# Reading a nanobody interface on an ANTAR domain protein

The surface this nanobody covers is mostly helical, with exposed leucines set among polar and positively charged side chains. It belongs to an ANTAR domain-containing protein from Actinomycetes, and the sequence may represent just one domain.

Target: MADTATIGILQERAVRHGETLSEQLQTALNSRVTIEQAKGVLAVTGGLSMNDAFTALRAYARSHNLMLGNVARALAERKLDPALLLPRRDHTS

Starting nanobody: QVQLVESGGGLVQAGGSLRLSCAASGITDSIDIMGWYRQAPGKERELVAGIRISSGSTYYADSVKGRFTISRDNAKNTVYLQMNSLKPEDTAVYYCAAVLKSDPYNAYWGQGTQVTVSS

Predicted complex (target, then binder):
């Protein structure tokens, strides 16, 4: 249920169509901070480098057909469990 | 990857002018918009001006309208910010950013150039 509701919120990518130049420029600014915060959450939670954290963030967004900025915001706002973006630990490795 | 290099900052007296440049290099063929932002000490970074590369449409924050002009040279992948009638309140590090059409949430940022306006 939480994953389904989270995915529904994160699939509002159509909002970017029709944005004015000023809105797109402000979004670029806001997304910078949010993406860095999300990378930090993943790096700390998963013991990842910042580059690997970004890779995990983007892989999750791509695999769920979600906008990167929305995934990052959900992580930064603690609405998305960072464990869902980390490599599975189903094995004893 | 896109790399952005700002230049043209410096110290100027109130009422003076400066022209900032932001040169883009790397994979620049899909840049959609470029913008100038500024961050004064102890304050959040804020949008100053922007331009859509394809159309030349521009945006200016109210605090700089009539004083600042953004322009482009697509052949050089460079945008400029002409800053006239400078005020001490314009003192900040100025940053350039670029956003690609293919990835609208992954802005590329420059290192910044200091602008200091003395009274």
């Amino acid at each position: 249920m939480a994953d389904t509701a989270t995915i529904g919120i994160l699939q509002e990518r159509a909002v970017r169509h029709g944005e004015t130049l000023s809105e797109q420029l402000q979004t670029a600014l806001n997304s910078r901070v949010t993406i860095e915060q999300a990378k930090g959450v993943l790096a700390v939670t998963g013991g990842l480098s910042m580059n690997d954290a970004f890779t995990a963030l983007r892989a999750y967004a791509r695999s769920h057909n979600l906008m990167l900025g929305n995934v990052a915001r959900a992580l930064a706002e603690r609405k998305l469990d960072p464990a869902l973006l980390l490599p599975r630990r189903d094995h004893t490795s | 990857q896109v790399q952005l290099v700002e230049s043209g900052g410096g110290l100027v007296q109130a009422g003076g002018s400066l022209r900032l440049s932001c040169a883009a290099s790397g994979i620049t063929d899909s840049i959609d918009i470029m913008g100038w932002y500024r961050q004064a000490p102890g304050k959040e970074r804020e949008l100053v001006a922007g331009i859509r590369i394809s159309s030349g449409s521009t945006y200016y924050a109210d605090s700089v309208k009539g004083r600042f002009t953004i322009s482009r040279d697509n052949a050089k992948n460079t945008v400029y910010l002409q800053m006239n009638s400078l005020k001490p309140e314009d003192t900040a590090v100025y940053y350039c950013a670029a956003v690609l059409k293919s990835d609208p949430y992954n802005a590329y940022w420059g290192q910044g150039t200091q602008v200091t306006v003395s009274s």

Numbering is sequential along each chain and follows no antibody scheme. At the start, binder I33, Y37, L47 and Y59 gather around target L25, while binder R45 and W109 meet target L29 and R32. The binder's CDR3 loop reaches toward target T27, R58 and M67.

All structures and effects on binding here come from computation, with nothing measured. Each mutant is compared with the parent, meaning the best design so far.

## 1. M34→V

Binder M34, in CDR1, only grazes target L25. What happens with a shorter, branched side chain?

Prediction: The mutant ranks level with the parent, which stays. Valine keeps the same faint contact, suggesting that methionine's length adds little.

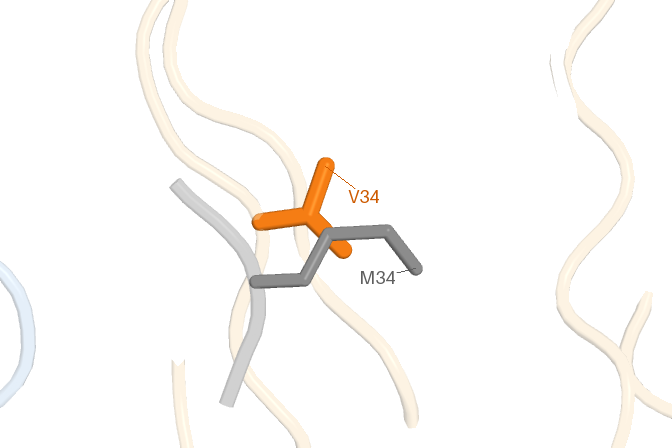
M34→V with no target residue near enough to draw; close-ups show the old side chain in gray, the new in orange and target residues in blue. Here and below, any dashes link polar atoms that lie close in one sampled model; only those that persist from model to model count as bonds in the text.

## 2. L100→D

Binder L100 lies in CDR3 and has no lasting contact with the target. Does a negative charge here matter?

Prediction: Predicted affinity increases, and L100→D enters the parent. Aspartate makes no steady contact either, but binder D103 gains a hydrogen bond to the backbone of target L68, and binder Y105 now rests against target S31. The swap may act indirectly, by changing how the loop sits.

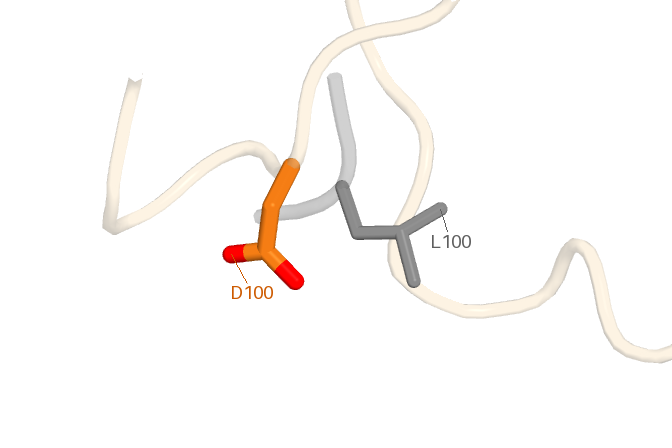
L100→D, with the old binder overlaid on the new pose and no target residue close enough to show.

## 3. G50→W

Binder G50, in CDR2, brushes target L21 and L25. What does a large aromatic ring do beside these leucines?

Prediction: The mutant ranks far worse and is dropped. No reliable binding pose emerges. Tryptophan suits leucine chemically, but there is probably no room for it here.

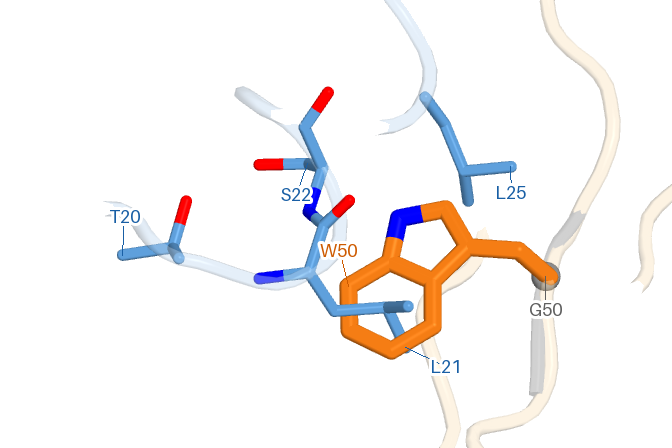
G50→W overlaid on the parent's pose, with target T20, L21, S22 and L25.

## 4. P104→Y

Binder P104, in CDR3, lies against target Q24 and T27. How does tyrosine compare?

Prediction: The swap is predicted to destabilize the complex, so proline stays. Tyrosine touches and hydrogen-bonds to target Q24, but the T27 contact goes, as does the bond from binder D103 to target L68. Proline's compact, rigid ring may hold the loop in a shape that fits the helix.

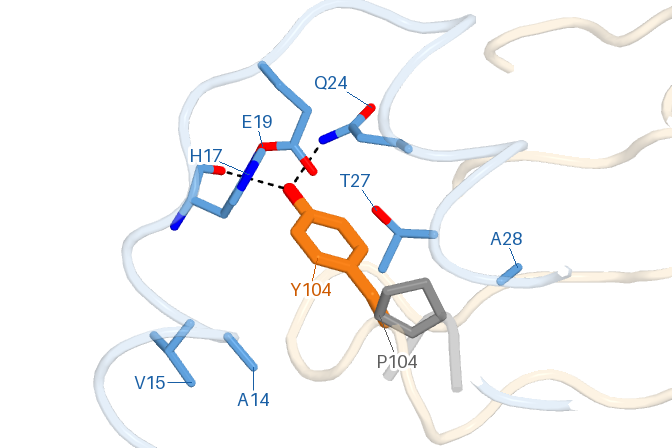
P104→Y with nearby target residues, including E19, Q24, T27 and A28.

## 5. I51→V

Binder I51, in CDR2, has only a glancing contact with target L21. What follows from trimming one carbon?

Prediction: The ranking is essentially unchanged, and isoleucine remains. Valine still skims L21, and binder R45 gains contact with target R32. The bond from binder D103 to target L68 disappears here too, so its loss alone is unlikely to explain the P104→Y result.

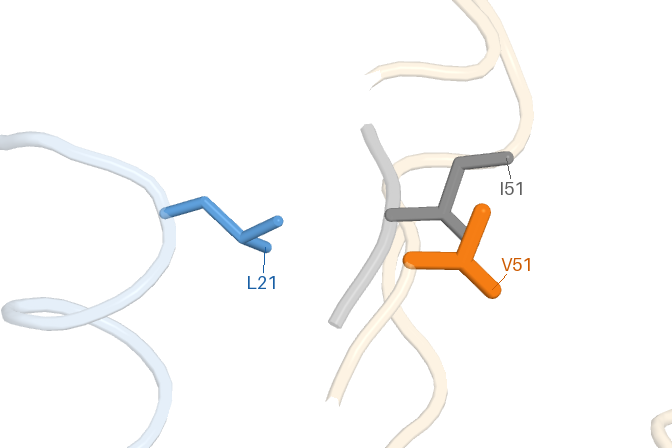
I51→V beside target L21.

## 6. S57→R

Binder S57 is another CDR2 residue at the fringe of target L21. What if it becomes long and positively charged?

Prediction: Mutant and parent perform alike in silico, and the parent is kept. Arginine hardly meets L21 either, and probably extends into solvent.

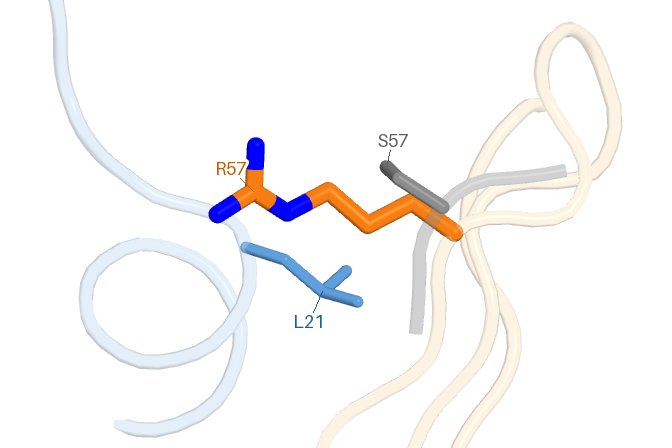
S57→R next to target L21.

## 7. A107→Y

Binder A107, in CDR3, makes light contact with target A28 and F54. How does the interface take a much larger side chain?

Prediction: Predicted affinity decreases, and the swap is set aside. Tyrosine settles against target A28 and S31, but binder Y105 loses target T27 and S31, and binder D103 loses its bond to target L68. The new ring seems to make its contacts at its neighbors' expense.

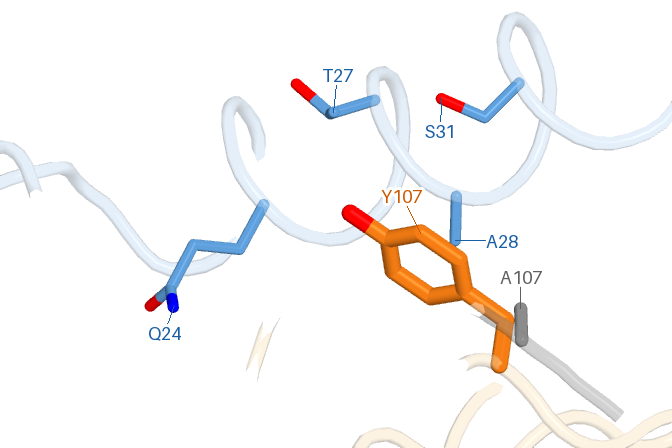
A107→Y with target Q24, T27, A28 and S31.

## 8. D29→S

Binder D29, in CDR1, makes no consistent contact with the target. Does removing its charge register?

Prediction: No real change is predicted, so aspartate stays. Serine is equally detached, and this charge appears unimportant to the interface.

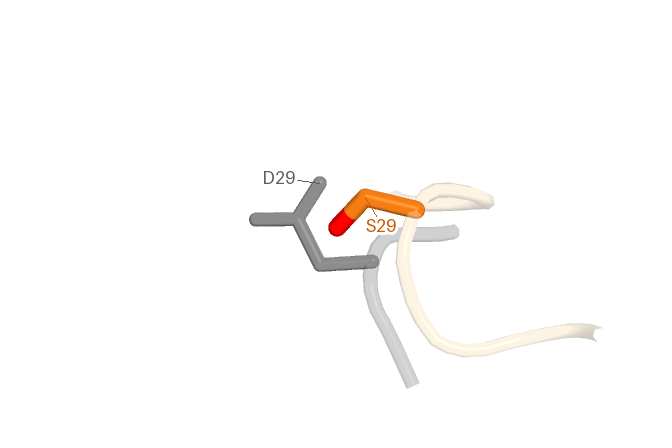
D29→S, with no target residue within drawing range.

## 9. V99→R

Binder V99, in CDR3, sits just within reach of target L25 and A28. What does arginine do here?

Prediction: The mutant underperforms badly in silico and is discarded. The model finds no dependable pose. A long, charged side chain probably fits poorly against this nonpolar patch, though size and charge cannot be separated with one swap.

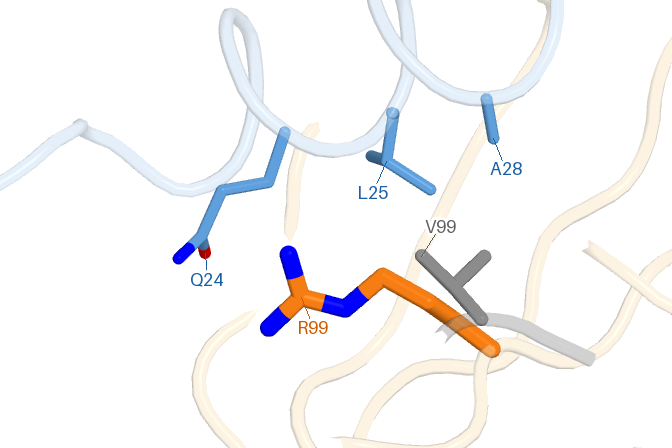
V99→R with target Q24, L25 and A28.

## 10. Y59→D

Binder Y59, in CDR2, rests on target L21 and S22. What comes of exchanging its ring for a short acid?

Prediction: The two designs rank about equally, and tyrosine is retained. Aspartate gives up the packing and forms a hydrogen bond to S22. Either the bond compensates or the ring contributes little.

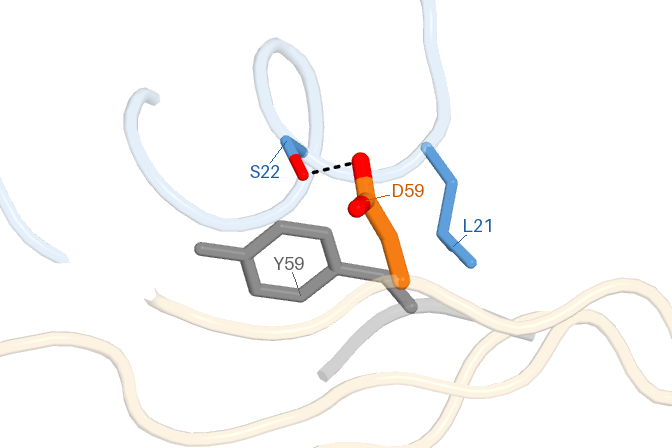
Y59→D with target L21 and S22.

## 11. Y105→H

Binder Y105, in CDR3, contacts target T27, S31, L68 and G69 and hydrogen-bonds to target R73. How does a smaller ring fare?

Prediction: The swap is predicted to stabilize the complex, and the parent now carries L100→D/Y105→H. Histidine keeps the same packing partners without the R73 bond. Binder W109 gains contact with target A28, and binder R45 with target R32. The smaller ring may let the binder seat more closely along the helix.

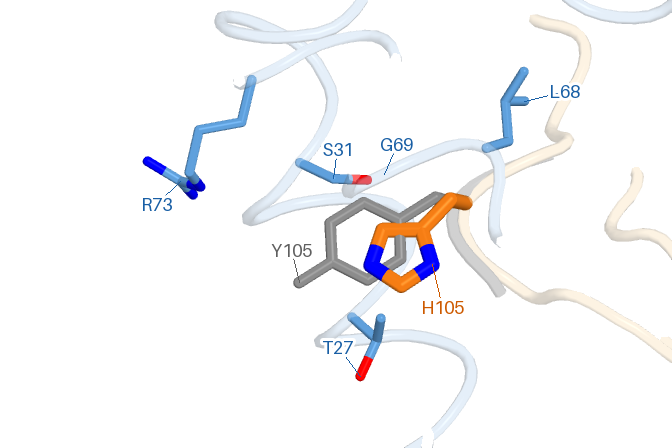
Y105→H among target T27, S31, L68, G69 and R73.

## 12. S57→A

Binder S57 still just skirts target L21. Does its hydroxyl group matter?

Prediction: The ranking holds steady, and the parent is unchanged. Alanine keeps the faint contact, while binder Y108 gains a hydrogen bond to target R58. With serine, arginine and alanine all tolerated, this position looks permissive.

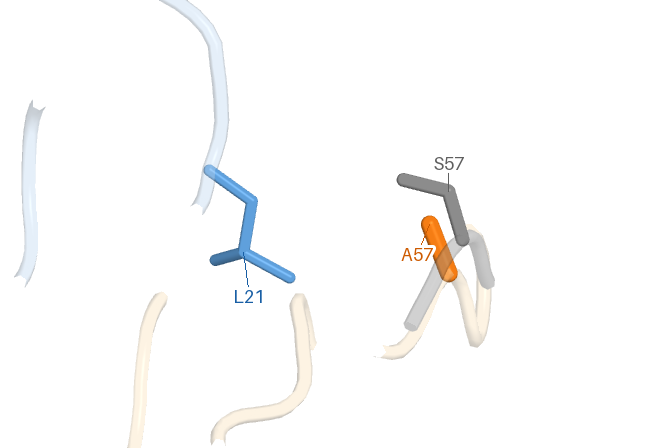
S57→A alongside target L21.

## 13. T58→K

Binder T58, in CDR2, scarcely reaches target L21. What does lysine change?

Prediction: Predicted affinity is about the same, so threonine stays. Lysine is just as marginal a neighbor of L21, and its charge probably remains in water.

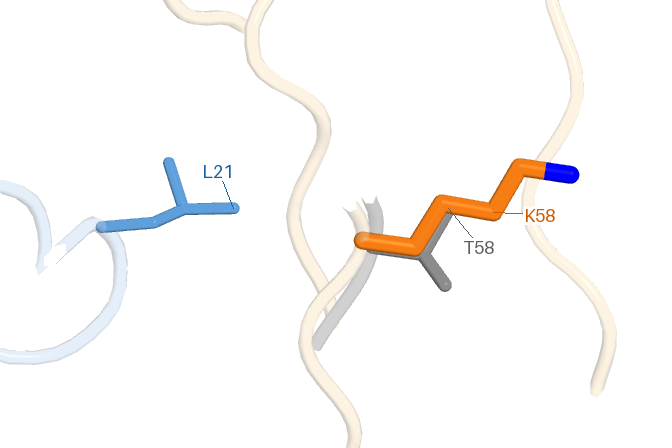
T58→K near target L21.

## 14. G50→P

Binder G50 lies lightly against target L21 and L25. How does proline, much smaller than tryptophan, behave here?

Prediction: The mutant ranks far below the parent and is rejected. Again the complex cannot be placed with any certainty. Proline adds bulk and also restricts the backbone, so the two swaps together suggest a need for glycine's tiny size, its backbone freedom, or both.

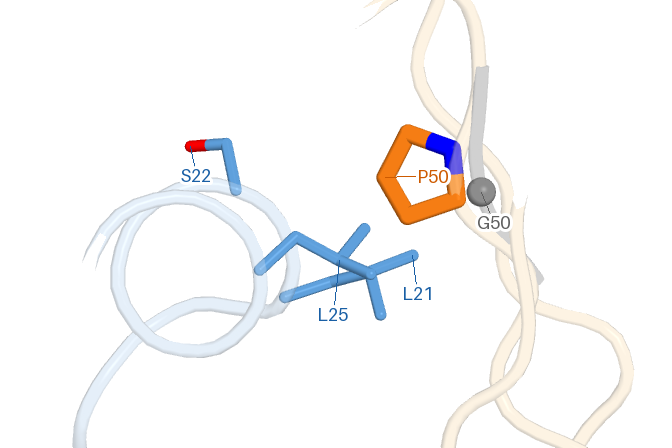
P50 of the G50→P mutant superposed on the parent's pose, with target L21, S22 and L25.

## 15. A107→V

Binder A107 grazes target A28 and F54. What about a modest step up in size?

Prediction: The mutant underperforms in silico, and alanine remains. Valine presses on target A28, and binder Y59 gains target L25, but binder V99 and W109 both lose A28. As with tyrosine, added bulk appears to displace other contacts.

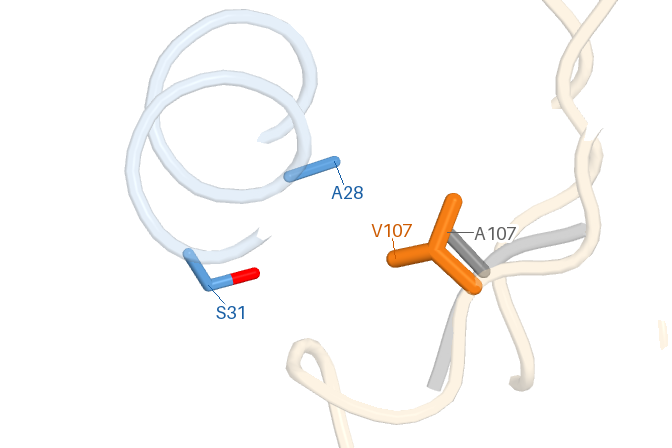
A107→V with target A28 and S31.

## 16. Y59→N

Binder Y59 covers target L21 and S22. How does a small, neutral amide compare?

Prediction: The mutant ranks alongside the parent and is not adopted. Asparagine touches both residues, and the hydrogen bond from binder Y108 to target R58 appears. Taken with Y59→D, this suggests that the aromatic ring is dispensable.

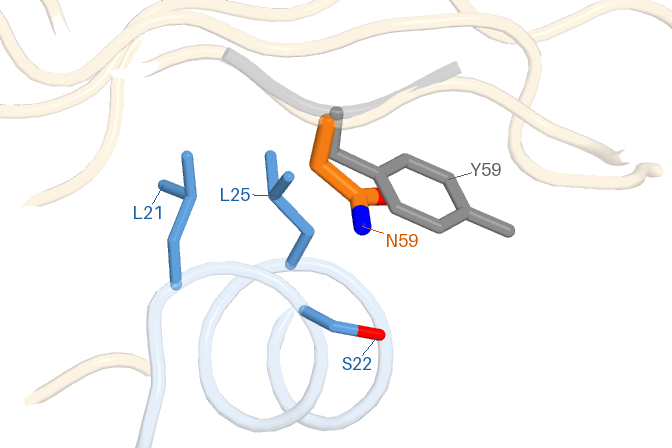
Y59→N with target L21, S22 and L25.

## 17. G35→L

Binder G35, in CDR1, is in slight contact with target L25. What happens when leucine faces leucine?

Prediction: Predicted affinity decreases sharply, and glycine is kept. No convincing pose is found. Glycine probably leaves a hollow for target L25 that the new side chain would fill.

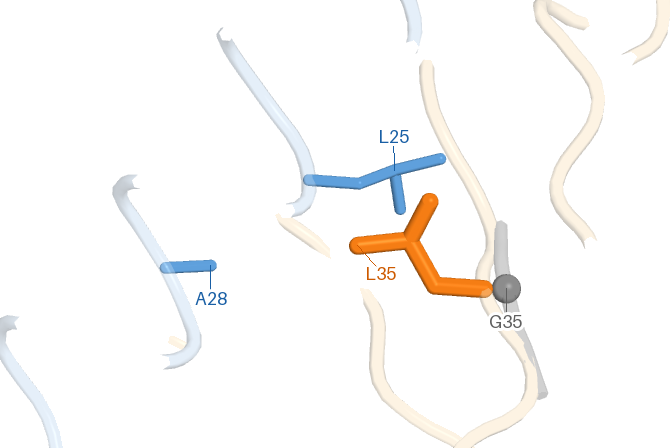
G35→L laid over the parent's pose, with target L25 and A28.

## 18. G35→N

Binder G35 again borders target L25. Does a polar side chain behave differently?

Prediction: This swap too is predicted to destabilize the complex severely, and it is dropped. The pose is again unresolved. Since polar and nonpolar replacements fare alike, lack of space is the likelier cause.

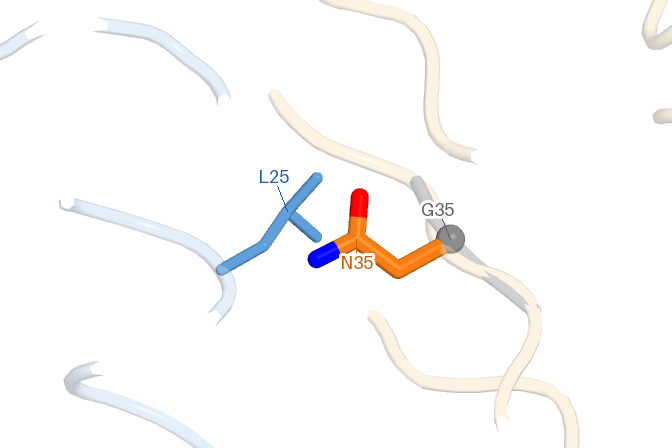
G35→N laid over the parent's pose, with target L25.

## 19. M34→R

Binder M34 has only its marginal contact with target L25. What does a positive charge do here?

Prediction: The mutant outperforms the parent in silico and replaces it. Arginine hardly touches L25, while binder Y108 gains the hydrogen bond to target R58. That bond also appears with S57→A and Y59→N, which rank no better than their parent, so the contacts leave this gain unexplained.

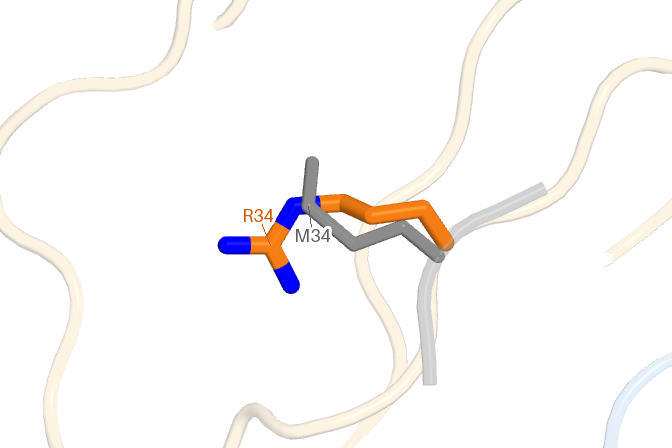
M34→R, with no target residue near enough to appear.

## The best design

The best design carries M34→R/L100→D/Y105→H. It ranks far better than the start, and its interface is predicted with confidence, although whether it really binds is unknown.

Final nanobody: QVQLVESGGGLVQAGGSLRLSCAASGITDSIDIRGWYRQAPGKERELVAGIRISSGSTYYADSVKGRFTISRDNAKNTVYLQMNSLKPEDTAVYYCAAVDKSDPHNAYWGQGTQVTVSS

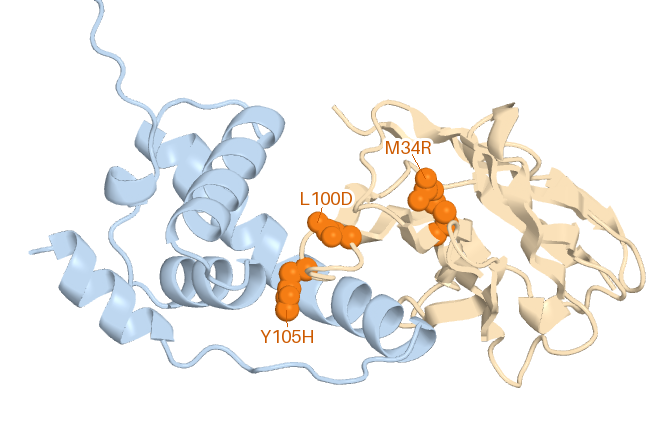
The whole final complex, with the target in pale blue, the binder in pale orange and side chains that differ from the start as orange spheres.

## What does this target want from a binder?

The predictions favor a nonpolar cradle for the target's helix. Binder I33, Y37 and L47 surround target L25, and binder W109 spans target A28, L29 and R32. Binder Y37 hydrogen-bonds to the backbone of target L25, and binder R52 to target Q24. None of these binder residues is swapped, so their roles rest on modelled contacts alone.

In CDR3, the favored side chains are compact: valine at 99 against target A28, proline at 104 against target Q24 and T27, histidine at 105 between target T27, S31, L68 and G69, and alanine at 107. Aspartate at binder position 100 and arginine at 34 are also preferred, apparently for indirect reasons. Binder positions 29, 51 and 57 to 59 tolerate the swaps tried.

Above all, the predictions favor leaving room for target L25 and A28. That means keeping binder G35 and G50, and avoiding arginine at 99 or extra bulk at 107.